How do you grip a protein surface where oily side chains lie right beside charged and polar ones? Covering a hydrophobic group is usually favorable, but burying a polar one costs it its water, and something has to pay that back. This is the problem posed by our target, a ParA family protein from a Methanobrevibacter species, at a site built from helices, strands and loops.

Here is the target sequence: MRKKCVIFAQKIRTGEDTMKTVLIANQKGGVGKTLIADELCFSLERDKIPFNFYDLDNQGSAIHETTEDPDAVIQVVDTAGELTVRLTGWIEEADFIIVPTMMSNRDLAPLERMIGILQPWIDKGKPVLFVFNRWDRFNVTKEFISYFNKCYPDLKTAILSNTTAFNQAGAAGISIHEFQPSNIGCKQIEHIYSTVKYELNLKDWRLS

And here is the starting binder, a nanobody of 112 residues: EVQLVESGGGLVQAGGSLRLSCVASGIDISYIPMAWYRQPPGNERDWVATIYPKSSIYADSVKGRFTVSRDNAKNTLYLQMNSLEPEDTATYYCWDLDNDIWGQGTLVTVSS

Computed backbone of the complex, before any changes:
Amino acid sequence: MRKKCVIFAQKIRTGEDTMKTVLIANQKGGVGKTLIADELCFSLERDKIPFNFYDLDNQGSAIHETTEDPDAVIQVVDTAGELTVRLTGWIEEADFIIVPTMMSNRDLAPLERMIGILQPWIDKGKPVLFVFNRWDRFNVTKEFISYFNKCYPDLKTAILSNTTAFNQAGAAGISIHEFQPSNIGCKQIEHIYSTVKYELNLKDWRLS
Amino acid sequence: EVQLVESGGGLVQAGGSLRLSCVASGIDISYIPMAWYRQPPGNERDWVATIYPKSSIYADSVKGRFTVSRDNAKNTLYLQMNSLEPEDTATYYCWDLDNDIWGQGTLVTVSS
Repeated sequence: MRKKCVIFAQKIRTGEDTMKTVLIANQKGGVGKTLIADELCFSLERDKIPFNFYDLDNQGSAIHETTEDPDAVIQVVDTAGELTVRLTGWIEEADFIIVPTMMSNRDLAPLERMIGILQPWIDKGKPVLFVFNRWDRFNVTKEFISYFNKCYPDLKTAILSNTTAFNQAGAAGISIHEFQPSNIGCKQIEHIYSTVKYELNLKDWRLS
Repeated sequence: EVQLVESGGGLVQAGGSLRLSCVASGIDISYIPMAWYRQPPGNERDWVATIYPKSSIYADSVKGRFTVSRDNAKNTLYLQMNSLEPEDTATYYCWDLDNDIWGQGTLVTVSS
């Protein structure tokens, strides 16, 4: 419960000084947080990088269950909707933050609120990636992304296409790479994962 | 409407250099993320580099040898490739991440 979240942060840090934390954070549900969490875990499995996964949202929709590996060098944390209580603690402890968002008219204000919360850490150099989920070619989507890029030129972004393959892979309990290796979503997940690996310098510690 | 056109590929000796260009039309690339990918013969497309307005990131296999840049006045993305190896032989594509648009590619062949 609430003690689990506090103990998690402290326990993980004391167990491994080089342990890296990827936080998947948003204040709005239904934005693809679980999808990104599962696909990152699948990517770590393919690279045989030992990891911990913590599903703090408590909804149980992820393919991966909360797990710990005694050799873990990275942990993926899927945050709960208790952003207002412990958010700054989670943000401060994270080494990389992924913020999924949708691109409807109702997504902009929550997104800008999240940016405002993150801005002090972004200004100090904390890596953050904003992921535009369910991307399509409609003008509303293009206008949303154009606005974001012009207003927030310092922020890194990625997209995930609005493809049924993500939902179908999730229903089958497998990665999009395993479900449909030719799908553009595979390259999009690979780009997100490459960004995580680059920002955390993961390649170096895997070789050692 | 939106088009990306790669050029600058060709045959080069190992250890040599090439600069690839990706000219964009129908979109202003100044404030959007752009990427280079490559497809070796008979293989899938592999990520090479991504450039954001104020930063860039690289695949481990090209880090230190390749540099991505852009010229906003020419609406053009560049890939400077130095110390080329035969393993760099591939068709190189630019990708507009935010609009999910790919160019047609330009072939680079590195001979030993």

Every structure and binding effect you will meet is computed, and none is measured. Numbering runs sequentially along each chain and follows no antibody scheme. Mutations are always in the binder, and each mutant is made from the running best and compared with it.

At the start, the binder's CDR1 rests against target N149. CDR2 reaches from target P153 to Y198, CDR3 touches target W135, I145, I184 and H191, and the framework meets target K187, S194 and Y198.

We begin with Y52W in CDR2 and D98L in CDR3. Following these mutations, the target is predicted to be bound far better than by the starting design. Like the tyrosine, W52 lies against target K156 and hydrogen bonds to the backbone of T157. L98 gives up the aspartate's hydrogen bond to target N149, but keeps the backbone bond to W135 and the contact with I145. A larger ring and an uncharged neighbor for that isoleucine could both help, and we cannot divide the credit. Both are carried forward.

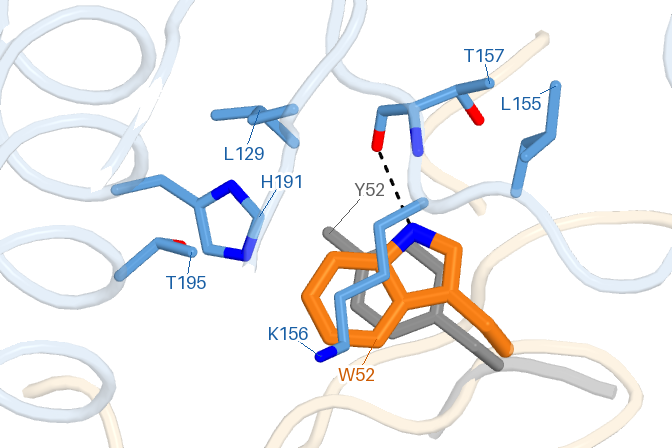
Y52W near target K156, T157 and H191, with the old side chain in gray, the new one in orange and target residues in blue. In every panel, a dashed line is a polar contact in that particular model; only those that persist from model to model count as bonds in the text.

Now take P33K in CDR1 with D100F in CDR3. Our model estimates that this pair greatly diminishes binding. Before, P33 only grazes target N149 and T157, and D100 rests on target I184. Afterward, the model cannot place the binder reliably, so we have no new contacts to read and cannot say which mutation is responsible.

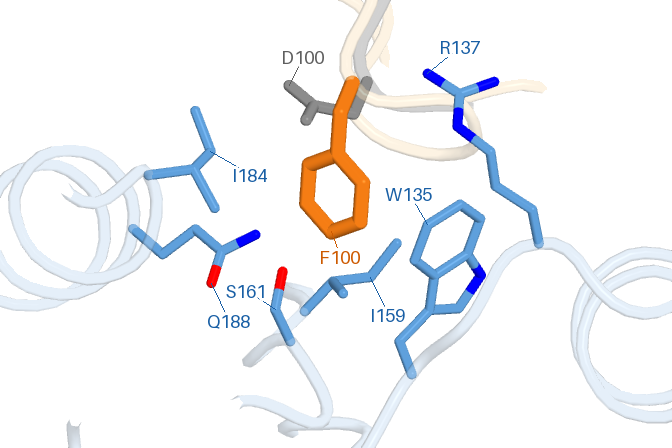
D100F with target W135, I184 and Q188.

What about L98F on its own? From what the model says, it likely has little effect on binding. The phenylalanine still touches target I145 and lies against W135, though the backbone hydrogen bond to that tryptophan goes. This hydrophobic patch seems to accept either side chain, and we keep the leucine.

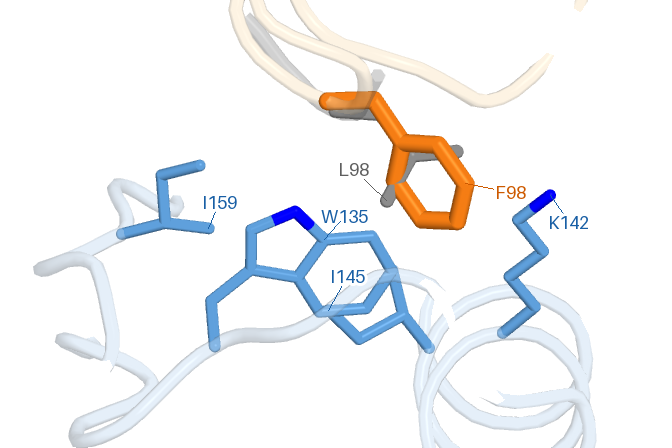
L98F among target W135, K142, I145 and I159.

Next comes P33N in CDR1, and its predicted consequence is strengthened binding. Where proline hardly reaches the target, asparagine hydrogen bonds to target N149 and to both the side chain and backbone of T157. Binder W95 also picks up target I184. A small amide can both donate and accept hydrogen bonds, which plausibly suits this polar spot. N33 joins the running best.

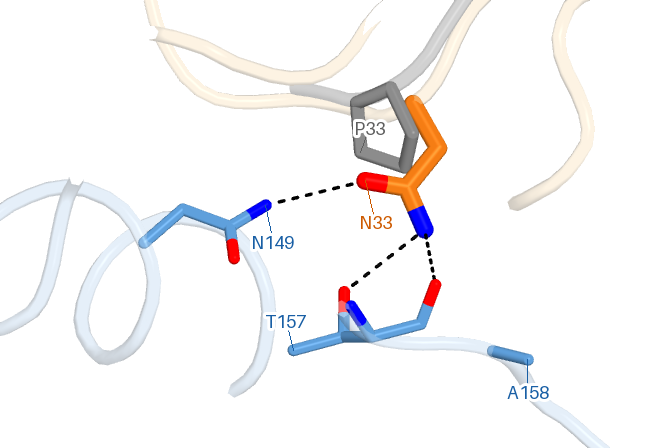
P33N beside target N149, T157 and A158.

Following K54V and I57Y, both in CDR2, the target is expected to be bound far more weakly than by the running best. Valine stays beside target P153 and D154 but cannot form the lysine's salt bridge to D154. Y57 keeps the isoleucine's contacts with target T195 and Y198, and adds K156 and a hydrogen bond to E199. Meanwhile, CDR1 loses its contact with target S146 and its bond from N33 to N149. New contacts at one position evidently need not improve the whole, and we drop the pair.

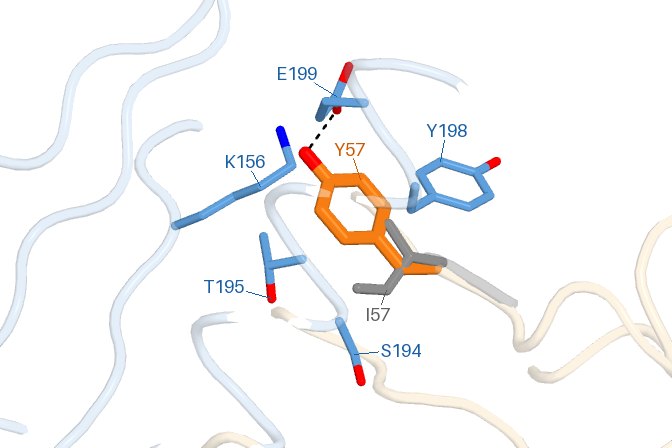
I57Y with target K156, T195, Y198 and E199.

Staying in CDR2, we try P53L with Y58P. Our model estimates that binding falls sharply. L53 keeps target P153 but loses N149, while P58 touches target Y198 as the tyrosine does. In CDR1, Y31 loses its packing against target S146 and N149, and N33 its bond to N149. Proline restricts the backbone, so removing one and adding another may reshape the loop and disturb its neighbor. Neither is kept.

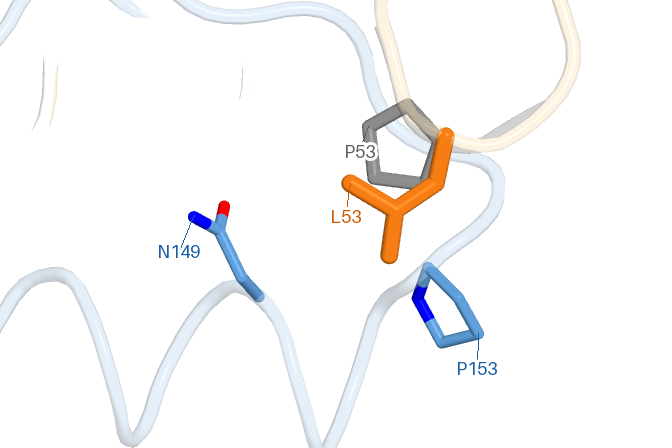
P53L next to target N149 and P153.

Then there is D100P in CDR3. From what the model says, it likely diminishes binding. The aspartate rests on target I184, whereas proline scarcely reaches it. Nearby, binder L98 trades target I145 for I159, and binder N99 loses its packing and hydrogen bond with target K142. That suggests a shift in the loop, and D100 stays.

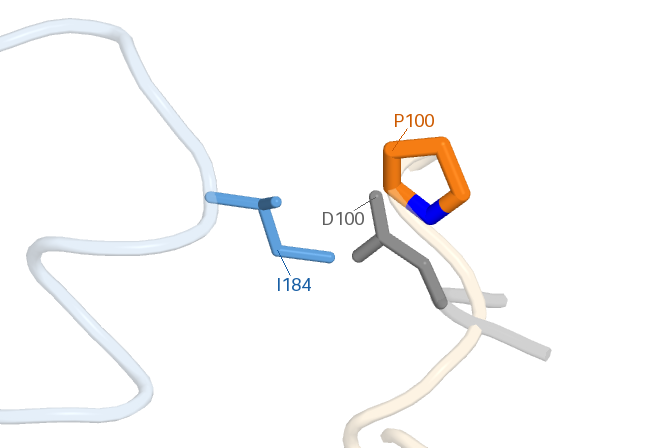
D100P beside target I184.

For Y31T in CDR1 together with Y58F in CDR2, the computed consequence is roughly preserved binding. T31 loses the ring's packing on target S146, N149 and K150, but retains the backbone hydrogen bond to N149. F58 makes only glancing contact with target Y198. Binder K54 exchanges its salt bridge to target D154 for simple packing and a backbone bond to P153. Apparently these losses are affordable or offset, but with no gain, the running best stands.

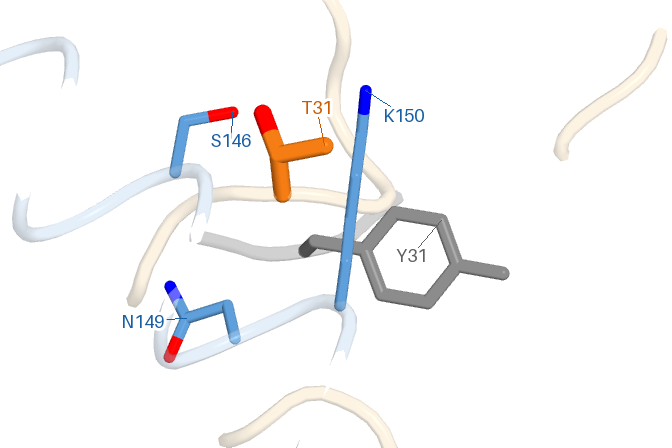
Y31T with target S146, N149 and K150.

Following W52Q and I57M in CDR2, we predict much weaker binding than for the running best. Yet both residues keep their partners: Q52 touches target K156 and bonds to the T157 backbone, and M57 touches target T195 and Y198. The losses appear elsewhere, at target S146, N149 and K142. Flexible side chains may fill these places less well than a rigid ring and a branched chain, but the local contacts do not explain the drop. We leave both behind.

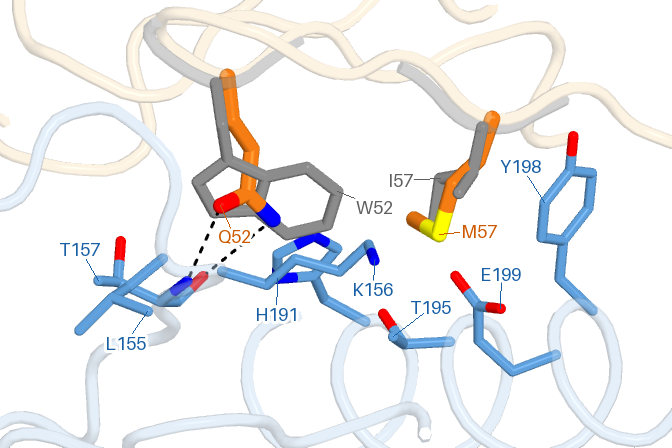
W52Q and I57M with target K156, T157, T195 and Y198.

Now I57Y in CDR2 is paired with D100L in CDR3. Our model estimates a large loss of binding. Y57 again reaches target K156 and hydrogen bonds to E199, this time losing Y198. L100 adds target W135 to the aspartate's contact with I184. Elsewhere, binder T50 leaves target H191, W95 leaves I184, and K54 loses its salt bridge. Both mutants carrying Y57 fare badly, which casts suspicion on it, although neither tests it alone. This pair is discarded too.

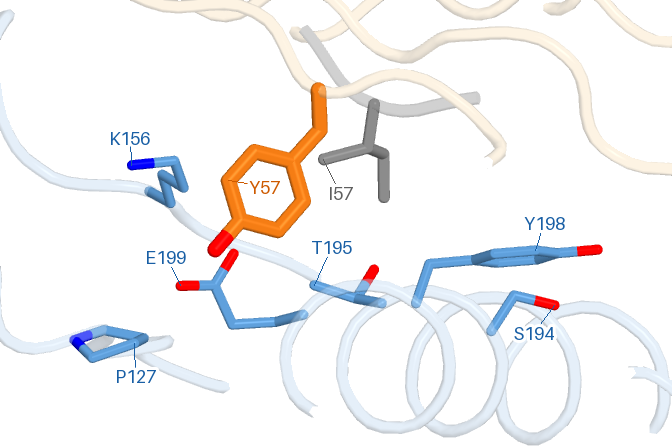
I57Y among target K156, S194, T195, Y198 and E199.

Consider S56G in CDR2 with L98R in CDR3. From what the model says, they likely weaken binding severely. In the running best, S56 just brushes target Y198, while L98 nestles against target W135, K142 and I145. The mutant has no trustworthy pose. Arginine would bring a positive charge to a hydrophobic patch next to a lysine, and glycine could loosen CDR2, so either might be the cause.

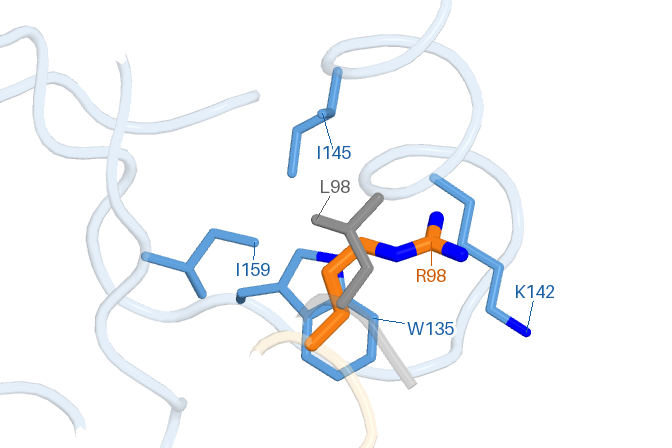
L98R with target W135, K142, I145 and I159.

We turn to K54W and S55Y in CDR2, whose predicted consequence is greatly weakened binding. Beforehand, K54 touches target P153 and pairs with D154, and S55 lies at the edge of target K156. With the aromatic rings in place, the model finds no convincing way to seat the binder. They may be too bulky here, though that is only an inference, and we keep the originals.

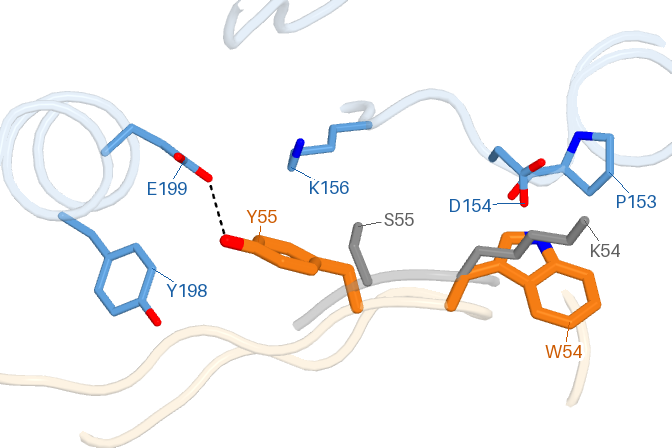
K54W and S55Y near target P153, D154 and K156.

Following T50N in CDR2 and L97I in CDR3, the target should, by prediction, be bound better than by the running best. N50 keeps the threonine's contact with target H191 and adds hydrogen bonds to S194 and T195. I97 also keeps H191 and reaches target I159. Around them, binder Y37 gains target K187, W52 gains H191, and L98 gains I159, while the K54 salt bridge and some packing at target S146 and K142 go. An amide meeting hydroxyls and an isoleucine meeting an isoleucine are both sensible matches, and either could account for the gain. Both enter the running best.

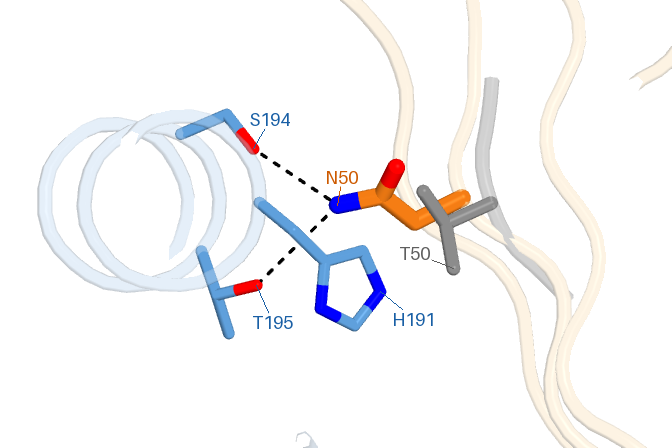
T50N beside target H191, S194 and T195.

Back in CDR1, we make Y31F. Our model estimates that binding is essentially unchanged. Phenylalanine reproduces the tyrosine's packing on target N149 and K150 and its backbone hydrogen bond to N149. The hydroxyl therefore seems dispensable, but removing it offers no clear advantage, so Y31 remains.

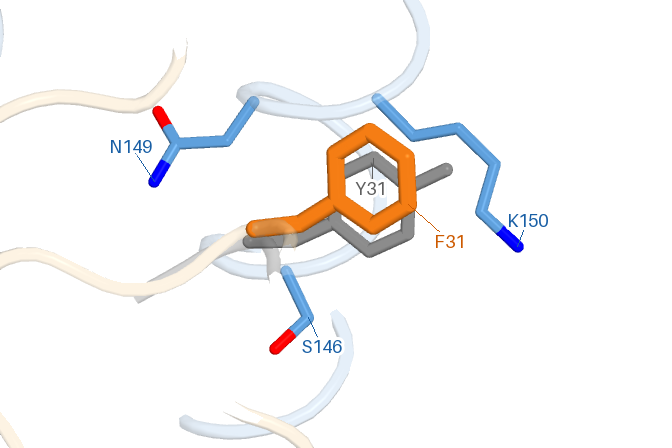
Y31F with target S146, N149 and K150.

Now take P53F alone, in CDR2. From what the model says, it likely diminishes binding a great deal. The proline fits against target N149 and P153, whereas the mutant yields no dependable pose. Together with the leucine mutant, this suggests that the position needs proline's compact shape, its backbone constraint, or both. P53 stays.

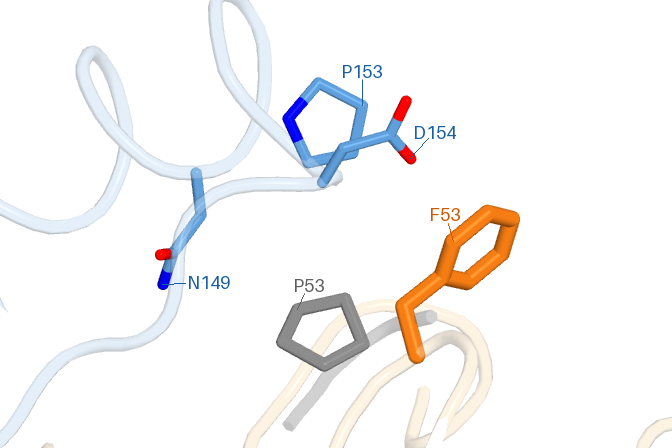
P53F near target N149, P153 and D154.

For D100Y in CDR3, the modelled consequence is weakened binding. Tyrosine touches target I184 just as aspartate does, but binder W95 loses its own contact there. No replacement at this position has helped, whether ring or aliphatic. Perhaps aspartate supports the loop's shape, or its charge suits the nearby target K187, though the contacts establish neither. We retain it.

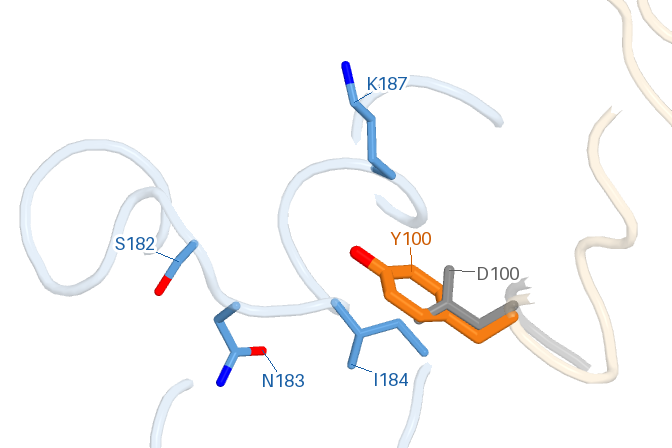
D100Y with target N183, I184 and K187.

Following P53F combined with I57L in CDR2, the target is predicted to be bound far worse than by the running best. The original residues touch target N149 and P153 from position 53, and T195 and Y198 from position 57, but the mutant cannot be placed with confidence. Since P53F does this alone, we learn little about the leucine, and neither is adopted.

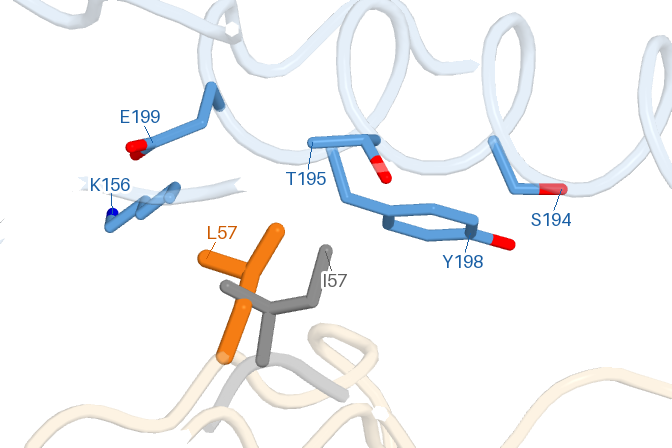
I57L among target K156, T195, Y198 and E199.

The best design overall, then, carries P33N, T50N, Y52W, L97I and D98L. It has a confidently modelled interface and is predicted to bind far better than the start.

Its sequence is: EVQLVESGGGLVQAGGSLRLSCVASGIDISYINMAWYRQPPGNERDWVANIWPKSSIYADSVKGRFTVSRDNAKNTLYLQMNSLEPEDTATYYCWDILNDIWGQGTLVTVSS

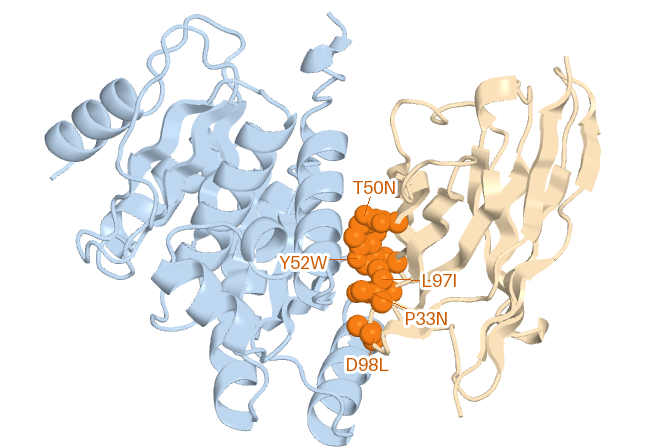
The final complex, with the target in pale blue, the binder in pale orange and the side chains that differ from the start as orange spheres.

So what does this target want? The predictions favor small amides facing its polar groups: binder N33 at target T157, and binder N50 at target S194 and T195. They favor hydrophobic side chains at binder positions 97 and 98, covering target I145, I159 and H191, with phenylalanine also tolerated at 98. And they favor tryptophan at binder position 52, lying across target K156, T157, H191 and T195. Of these improvements, only N33 is tested alone.

Around that core, the predictions support keeping binder P53 against target N149 and P153, D100 beside target I184, and, less certainly, I57 against target T195 and Y198. Binder position 31 is more forgiving, with every variant tried there keeping its backbone bond to target N149, and the salt bridge from binder K54 appears optional. They argue against a bulky residue at 53 and against proline or tyrosine at 100. On evidence from paired mutations only, they also discourage a long positive side chain at 33 or 98 and large rings at 54, 55 or 57. What they favor overall is matching polar with polar and oily with oily, while leaving the loops in shape.